Nanobody variants against a Clostridium nuclease-domain protein

The target is a Phage-Barnase-EndoU-ColicinE5/D-RelE like nuclease 3 domain-containing protein from Clostridium.

Target sequence, possibly a single domain: MLIKDYTEDQIKGLIKIIKDCVCDARYTISLDDNKIENLQFIEEYNINENKRIDILYNIEYTDFCYGLKNMKDGILKNDLYVFCPKRELYNIQGKKELIDIYLKFSIIRNECEEYKVIVSLHKRNKPITYIFRHGTQKLEKEG

Starting nanobody, numbered sequentially along the chain: QVQLVESGGGLVQPGRSLRLSCAASGYTVSDFWMAWYRQAPGKQRELVASILLLDLTTYADSVKGRFTISRDNGKNTVYLQMNSLKPEDTAVYYCNVIGLDYWGQGTQVTVSS

Predicted complex (target, then binder):
Amino acid sequence: MLIKDYTEDQIKGLIKIIKDCVCDARYTISLDDNKIENLQFIEEYNINENKRIDILYNIEYTDFCYGLKNMKDGILKNDLYVFCPKRELYNIQGKKELIDIYLKFSIIRNECEEYKVIVSLHKRNKPITYIFRHGTQKLEKEG
Amino acid sequence: QVQLVESGGGLVQPGRSLRLSCAASGYTVSDFWMAWYRQAPGKQRELVASILLLDLTTYADSVKGRFTISRDNGKNTVYLQMNSLKPEDTAVYYCNVIGLDYWGQGTQVTVSS
């Protein structure tokens, strides 16, 4: 289910596609399965549109964690891609915090054959691993 | 179900070219990260080339400048154009969606004088 067999060049290419979509406003924030966590994050840190764009546009390949295969009833669905960048954010009380942000991307095509990104974002609340950090492919700080 | 059928392999002399084809059914190749892999006898399967959305391509260092991955969405087919073939390119070549653990028979490429 988890996919870790990616090269740096593959993830840099993926990031280019994501950033192009964000830059052209071809993205949507998903509130479905993670609605509570997404809304809590947005509310706790006053995440407006500009902050969302800033978080998404500044992802790097070293933020990449893994891909997820999405197979339903023998039908292969679009893959999901997980990044977990660190950002300095101010909470609603004005205190600065360094936050790990869980980002999950789905990339789909619209009717015009243009790619669009669906993004789920929330505060990381479980251990996560990064495949391009420390150059050794080591698992990071597991809980 | 998902099926991938590789074809176009053969026996060729060094310096010649081959074009491999990968016909897919059960999904649309333009929605996925497609790749060619190869496996020589006694070696691990290795990534050769990949093609992502918007035709973004990547290549292993050993084949850069000689191999070109492409796709034809109308035929739901991925191609690997292999130019300037060398004996070390000898392998069974496989096409797949990245991260999918279903493999076809592959197509044999043999580069020998």

All structures and outcomes here are computed, and none has been tested in the laboratory.

Mutant 1. F32I in CDR1, with G99R and L100R in CDR3, comes out behind the starting design in the prediction. Originally the binder's F32 lies against target L76 and K77, while G99 and L100 only graze the area around target K69. The mutant cannot be placed reliably on the target, so there are no new contacts to compare, and no single swap can be blamed. The starting design remains the running best.

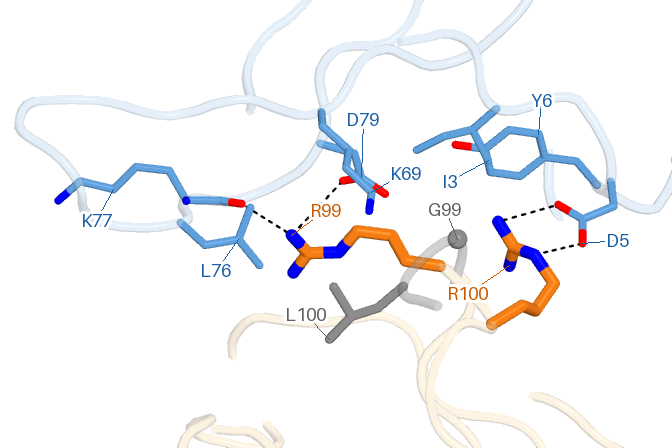
G99R and L100R with target I3, K69 and D79 among the residues drawn; in the close-ups, old side chains are gray, new ones orange and target residues blue. In every panel, a dashed line is a polar contact in that particular model; the discussion ignores those that don't recur across predictions.

Mutant 2. L56N, in CDR2, is expected to be a weaker binder than the running best. The leucine rests on G13 of a target helix, and with asparagine the binding position becomes uncertain. Glycine leaves the helix surface exposed, and a short polar amide is probably a poor cover for it. L56 stays.

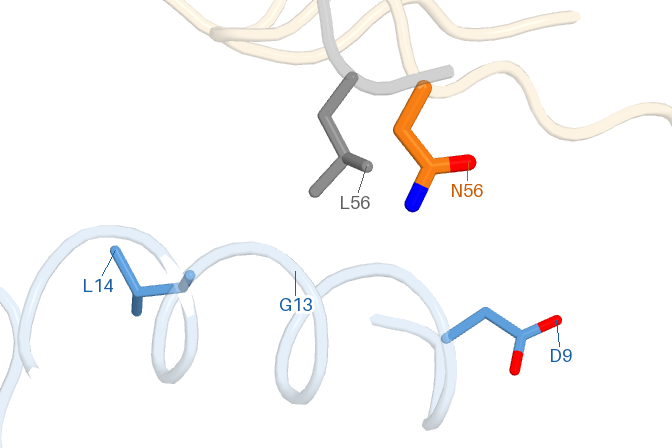
L56N with target D9, G13 and L14.

Mutant 3. With D55E in CDR2, the design comes out ahead in the prediction. The swap keeps the negative charge and lengthens the side chain by one carbon. Neither residue touches the target consistently, so the contacts do not explain the gain. E55 joins the running best.

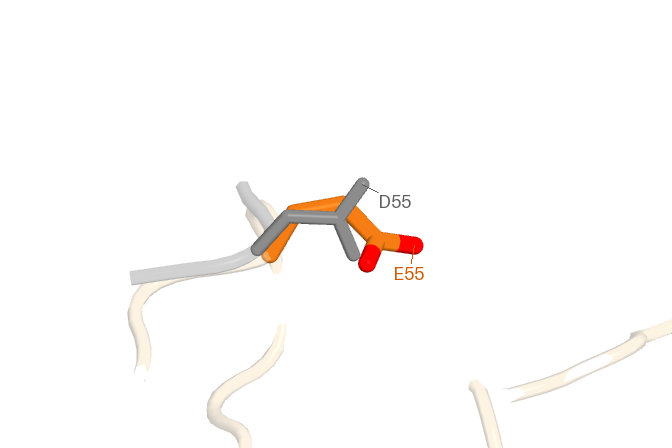
D55E, with no target residue close enough to be drawn.

Mutant 4. T58V, also in CDR2, is expected to be a stronger binder. Threonine and valine both sit against target D9 and Q10. Elsewhere, binder L100 settles against target K69, and binder L52 leaves target I17. Valine keeps the branched shape but has a methyl in place of the hydroxyl, which suggests that this spot favors nonpolar contact with the carbon portions of the target side chains. V58 is carried forward.

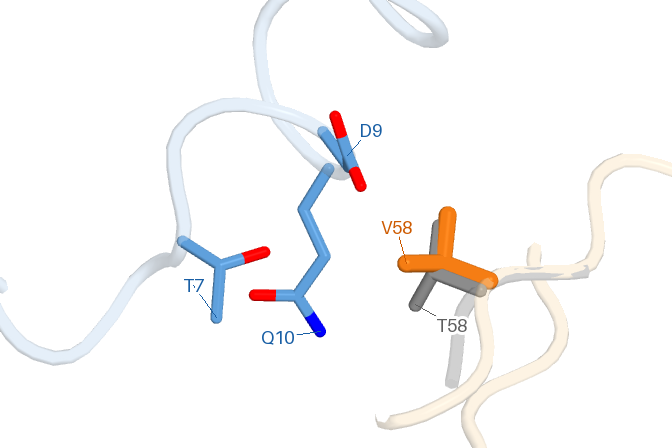
T58V with target T7, D9 and Q10.

Mutant 5. L52I, in CDR2, comes out far behind in the prediction. The leucine is only marginally in touch with target L14 and Y81, yet the isoleucine version has no dependable placement. Branching nearer the backbone may fit poorly among the binder's present neighboring residues, though the contacts leave the size of the loss unexplained. The running best is unchanged.

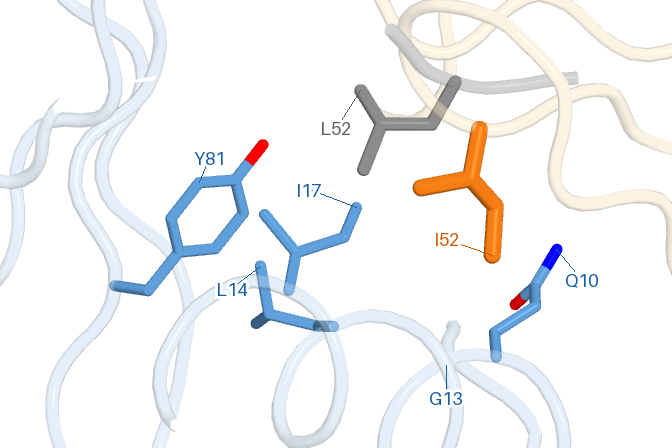
L52I with target Q10, G13, L14, I17 and Y81.

Mutant 6. D31N and W33F in CDR1, together with L100R in CDR3, give what is expected to be a stronger binder. N31 gives up the aspartate's salt bridge to target R109. The smaller ring of F33 keeps target Y6 and Y81 and exchanges Q10 for the hydrophobic L14. R100 still lies against target K69, a like charge, but also forms a salt bridge to target D79.

Binder Y27 now reaches target L76, and binder F32 extends to target N78 and D79. The salt bridge from binder K64 to target D9 disappears, as does the backbone hydrogen bond from binder I98 to target K69. Broader contact with the target's 76–79 loop may outweigh these losses, but credit cannot be divided among the swaps. All three enter the running best.

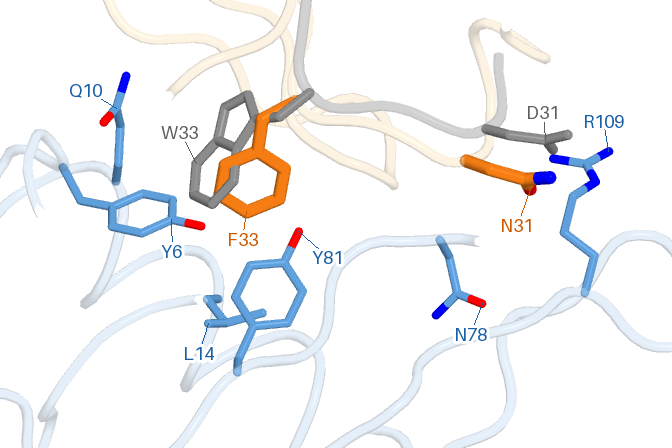
W33F and D31N with target Y6, Q10, L14, N78, Y81 and R109.

Mutant 7. G99L, in CDR3, is expected to be a much weaker binder. The glycine just skims target I3, D5 and K69, and with leucine no clear binding arrangement emerges. The loop may lack room for a side chain here, or need a backbone shape that glycine adopts most easily. G99 is retained.

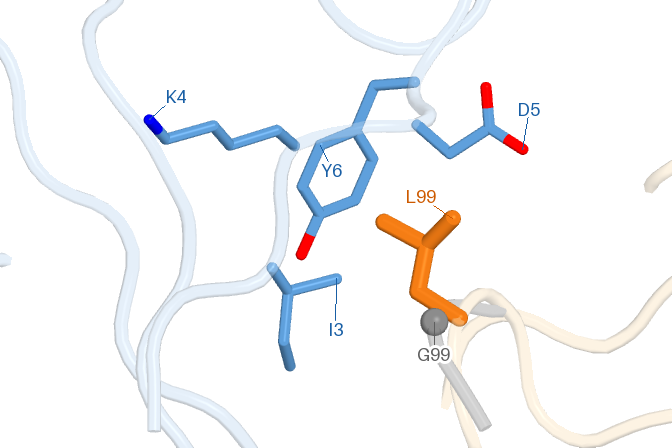
G99L with target I3, K4, D5 and Y6.

Mutant 8. F32H, L53F and I98K, one in each CDR, come out far behind in the prediction. In the running best, F32 covers target L76 through D79, L53 nestles against target I17, I107 and Y115, and I98 meets target Y6. The mutant's position on the target is unresolved. Two of these nonpolar contacts become polar or charged while the third grows bulkier, and any of them could be responsible. None is kept.

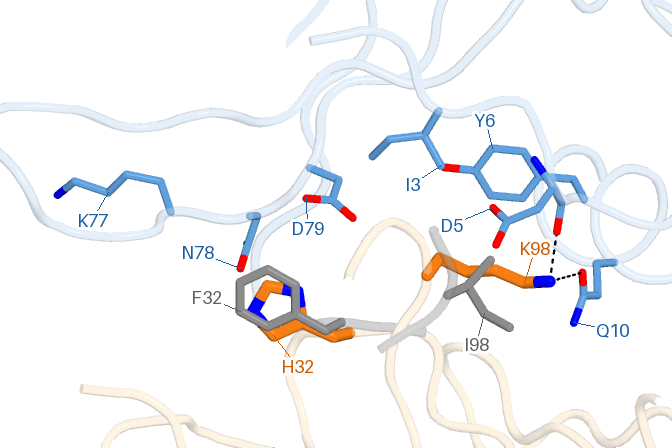
I98K and F32H with target Y6, K77, N78 and D79 among the residues drawn.

Mutant 9. F32Y in CDR1, with S50T and L52I in CDR2, comes out ahead in the prediction. Y32 keeps a ring against target L76, N78 and D79 and adds a hydrogen bond to the backbone of target K77. T50 preserves the serine's hydrogen bond to target Q10 and now presses against that residue too. I52 touches target Q10 and G13, as the leucine did.

Binder E55 also comes to rest on target I17 and Y115, and the backbone of binder G99 bonds to target D5, while binder V58 loses target Q10. L52I lost on its own in mutant 5, so its effect appears to depend on its surroundings, perhaps the changes at binder positions 33 and 50. All three swaps are carried forward.

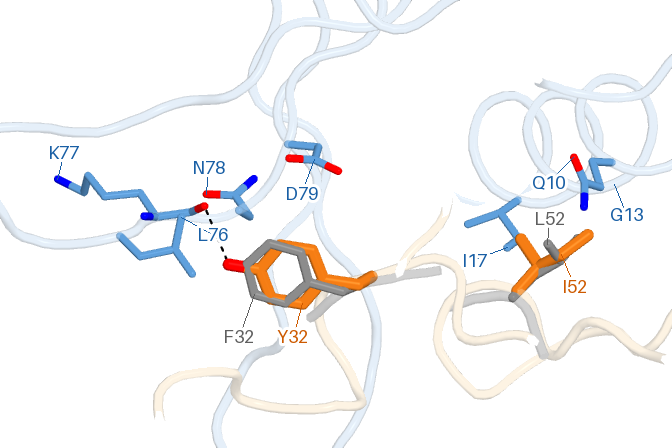
F32Y and L52I with target Q10, G13, L76, K77, N78 and D79 among the residues drawn.

Mutant 10. I52L, which restores the original leucine, is expected to be a much weaker binder. The side chain keeps target G13 but shifts from Q10 to I17, which binder L54 now touches as well. Binder E55 loses target I17 and Y115, and the bond from binder G99 to target D5 disappears. In this background, isoleucine seems to support a seating that also benefits other parts of the interface. I52 stays.

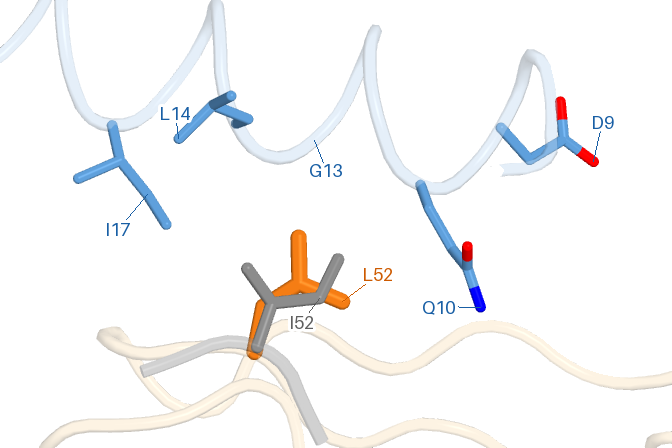
I52L with target D9, Q10, G13, L14 and I17.

Mutant 11. F33P, in CDR1, comes out far behind in the prediction. The phenylalanine fills a largely hydrophobic site formed by target Y6, Q10, L14 and Y81, and the proline mutant finds no convincing fit. Proline probably leaves much of that site empty, and may also distort the binder's backbone. The running best keeps F33.

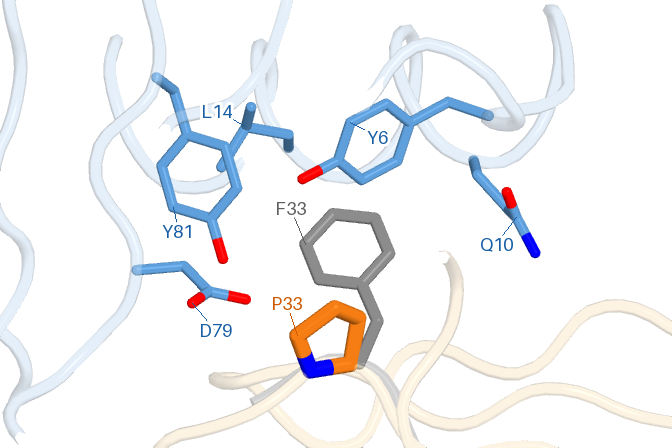
F33P laid onto the earlier design's pose, with target Y6, Q10, L14, D79 and Y81.

Mutant 12. Y32R, in CDR1, is expected to bind much more weakly. Arginine still makes a hydrogen bond to the backbone of target K77, but loses the tyrosine's contact with target L76, N78 and D79. The bond alone is evidently not enough, and the flat ring lying along this loop probably matters. Y32 is kept.

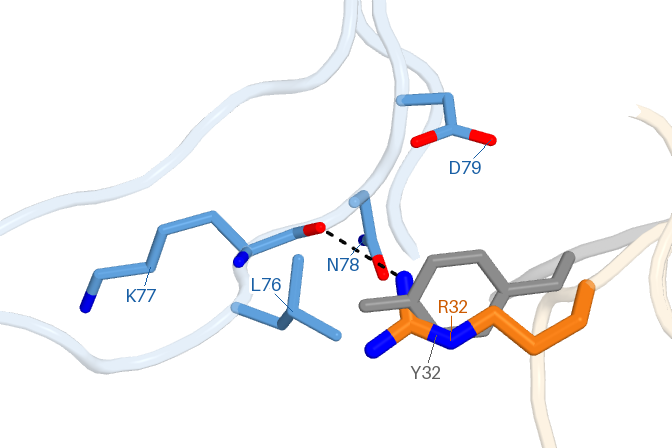
Y32R with target L76, K77, N78 and D79.

Mutant 13. With G99T in CDR3, the design comes out far behind in the prediction. Threonine picks up a contact with target I3, but the backbone hydrogen bond to target D5 is lost, and binder R100 moves off target K69. Taken with G99L, this suggests that even a modest side chain disturbs how the loop sits. Glycine stays.

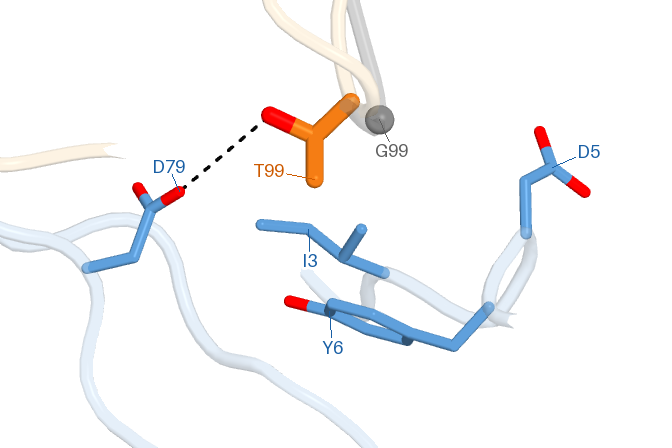
G99T with target I3, D5, Y6 and D79.

Mutant 14. L56Y, in CDR2, is expected to be a stronger binder. Both leucine and tyrosine lie against target G13 and K16, so the partners are unchanged. A broad ring plausibly covers the exposed helix surface and the lysine's carbon chain more fully, which also fits the loss with the small, polar asparagine. Y56 enters the running best.

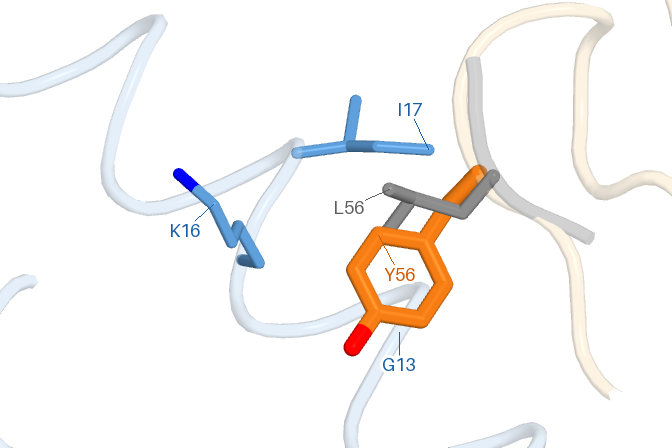
L56Y with target G13, K16 and I17.

Mutant 15. I52L, L53F and Y56H, all in CDR2, come out behind in the prediction. L52 loses target Q10, and H56 keeps target G13 but lets go of K16. F53 holds the leucine's partners and adds target L14 and Y81, but loses the backbone hydrogen bond to target Y115. Binder S30 and N31 gain hydrogen bonds to target R109 and N78 respectively, while binder I98 leaves target D5.

The added contacts do not make a better design. I52L was already costly alone, so the separate effects of F53 and H56 remain open. The running best stands.

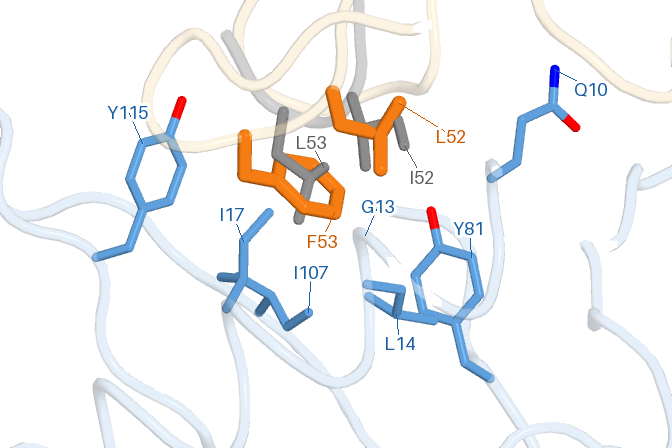
L53F and I52L with target Q10, G13, L14, I17, Y81, I107 and Y115.

Mutant 16. S30T and Y32W in CDR1, with L53D in CDR2, are expected to make a much weaker binder. T30 loses the backbone hydrogen bond to target Y115. W32 lies along target L76, N78 and D79 without the bond to K77, and binder Y27 comes off L76. D53 forms a salt bridge to target R109 and a hydrogen bond to Y115, but abandons I17 and I107. The new polar bonds may not repay the lost hydrophobic contact, although no swap is isolated here. All three are dropped.

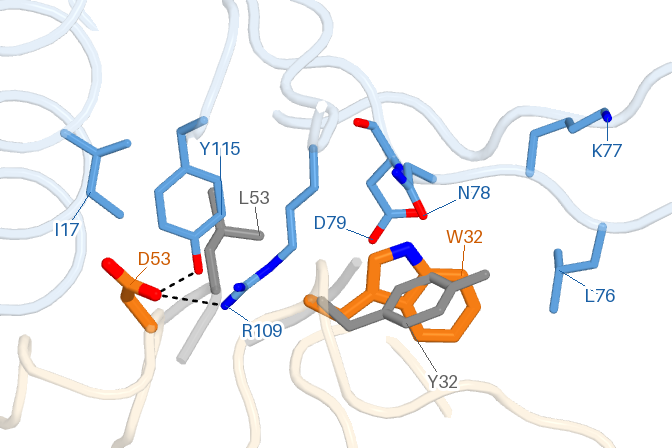
Y32W and L53D with target I17, L76, K77, N78, D79, R109 and Y115.

Mutant 17. N31R, Y56A and G99V, spread across the three CDRs, come out far behind in the prediction. Before the swaps, N31 touches target N78, Y56 covers target G13 and K16, and G99 bonds to target D5. Afterwards the complex is too uncertain to read. Removing the ring at 56 and adding a side chain at 99 both run against earlier results, but individual blame cannot be assigned. The running best is unchanged.

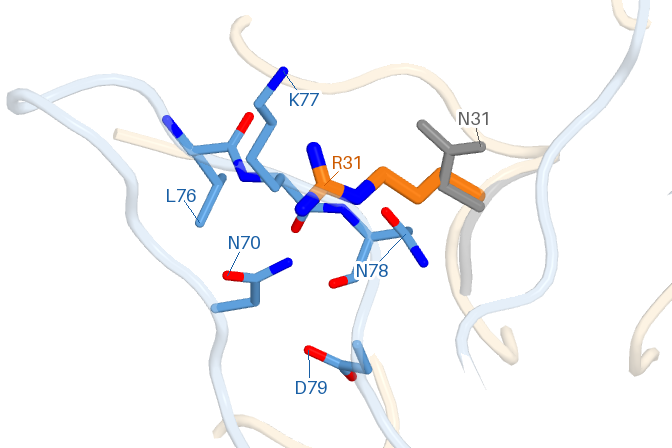
N31R laid onto the earlier design's pose, with target N70, L76, K77, N78 and D79.

The overall best is mutant 14, which carries D31N, F32Y, W33F, S50T, L52I, D55E, L56Y, T58V and L100R. It comes out far ahead of the starting design in the prediction, with a confidently modelled interface.

Final sequence: QVQLVESGGGLVQPGRSLRLSCAASGYTVSNYFMAWYRQAPGKQRELVATIILLEYTVYADSVKGRFTISRDNGKNTVYLQMNSLKPEDTAVYYCNVIGRDYWGQGTQVTVSS

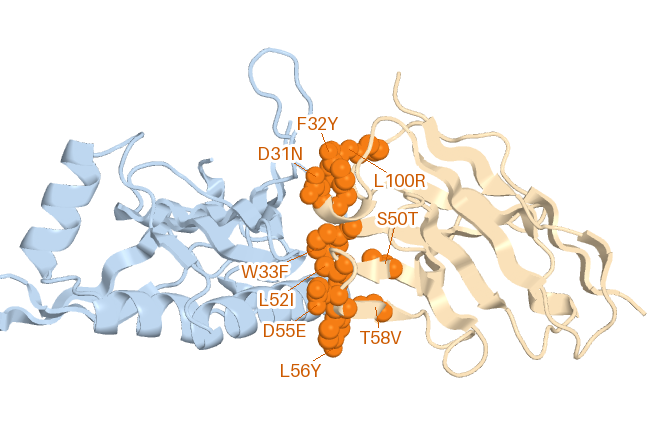
The whole final complex, with the target pale blue, the binder pale orange and the side chains that differ from the start as orange spheres.

Against this target, the predictions favor close-fitting aromatic and nonpolar side chains, supported by hydrogen bonds that often involve a backbone. In CDR1, they favor phenylalanine at 33 for the site around target Y6, L14 and Y81, and tyrosine at 32, which both lies along the target's 76–79 loop and bonds to K77.

Along the target helix from D9 to I17, the favored CDR2 residues are threonine at 50 to bond with Q10, valine at 58 beside D9, and tyrosine at 56 over G13 and K16. Isoleucine at 52 is favored, but only in the later background. Leucine at 53 bridges target I17, I107 and Y115, with glutamate at 55 alongside. In CDR3, the favored design has isoleucine at 98 against target Y6, glycine at 99 bonding to D5, and arginine at 100 pairing with D79, though that arginine is never tested alone.

The predictions argue against replacing glycine at 99, removing the ring at 32 or 33, and placing a small polar residue at 56. More tentatively, they disfavor trading hydrophobic contact at 53 for a salt bridge. Even a swap as mild as leucine to isoleucine needs judging in its current surroundings.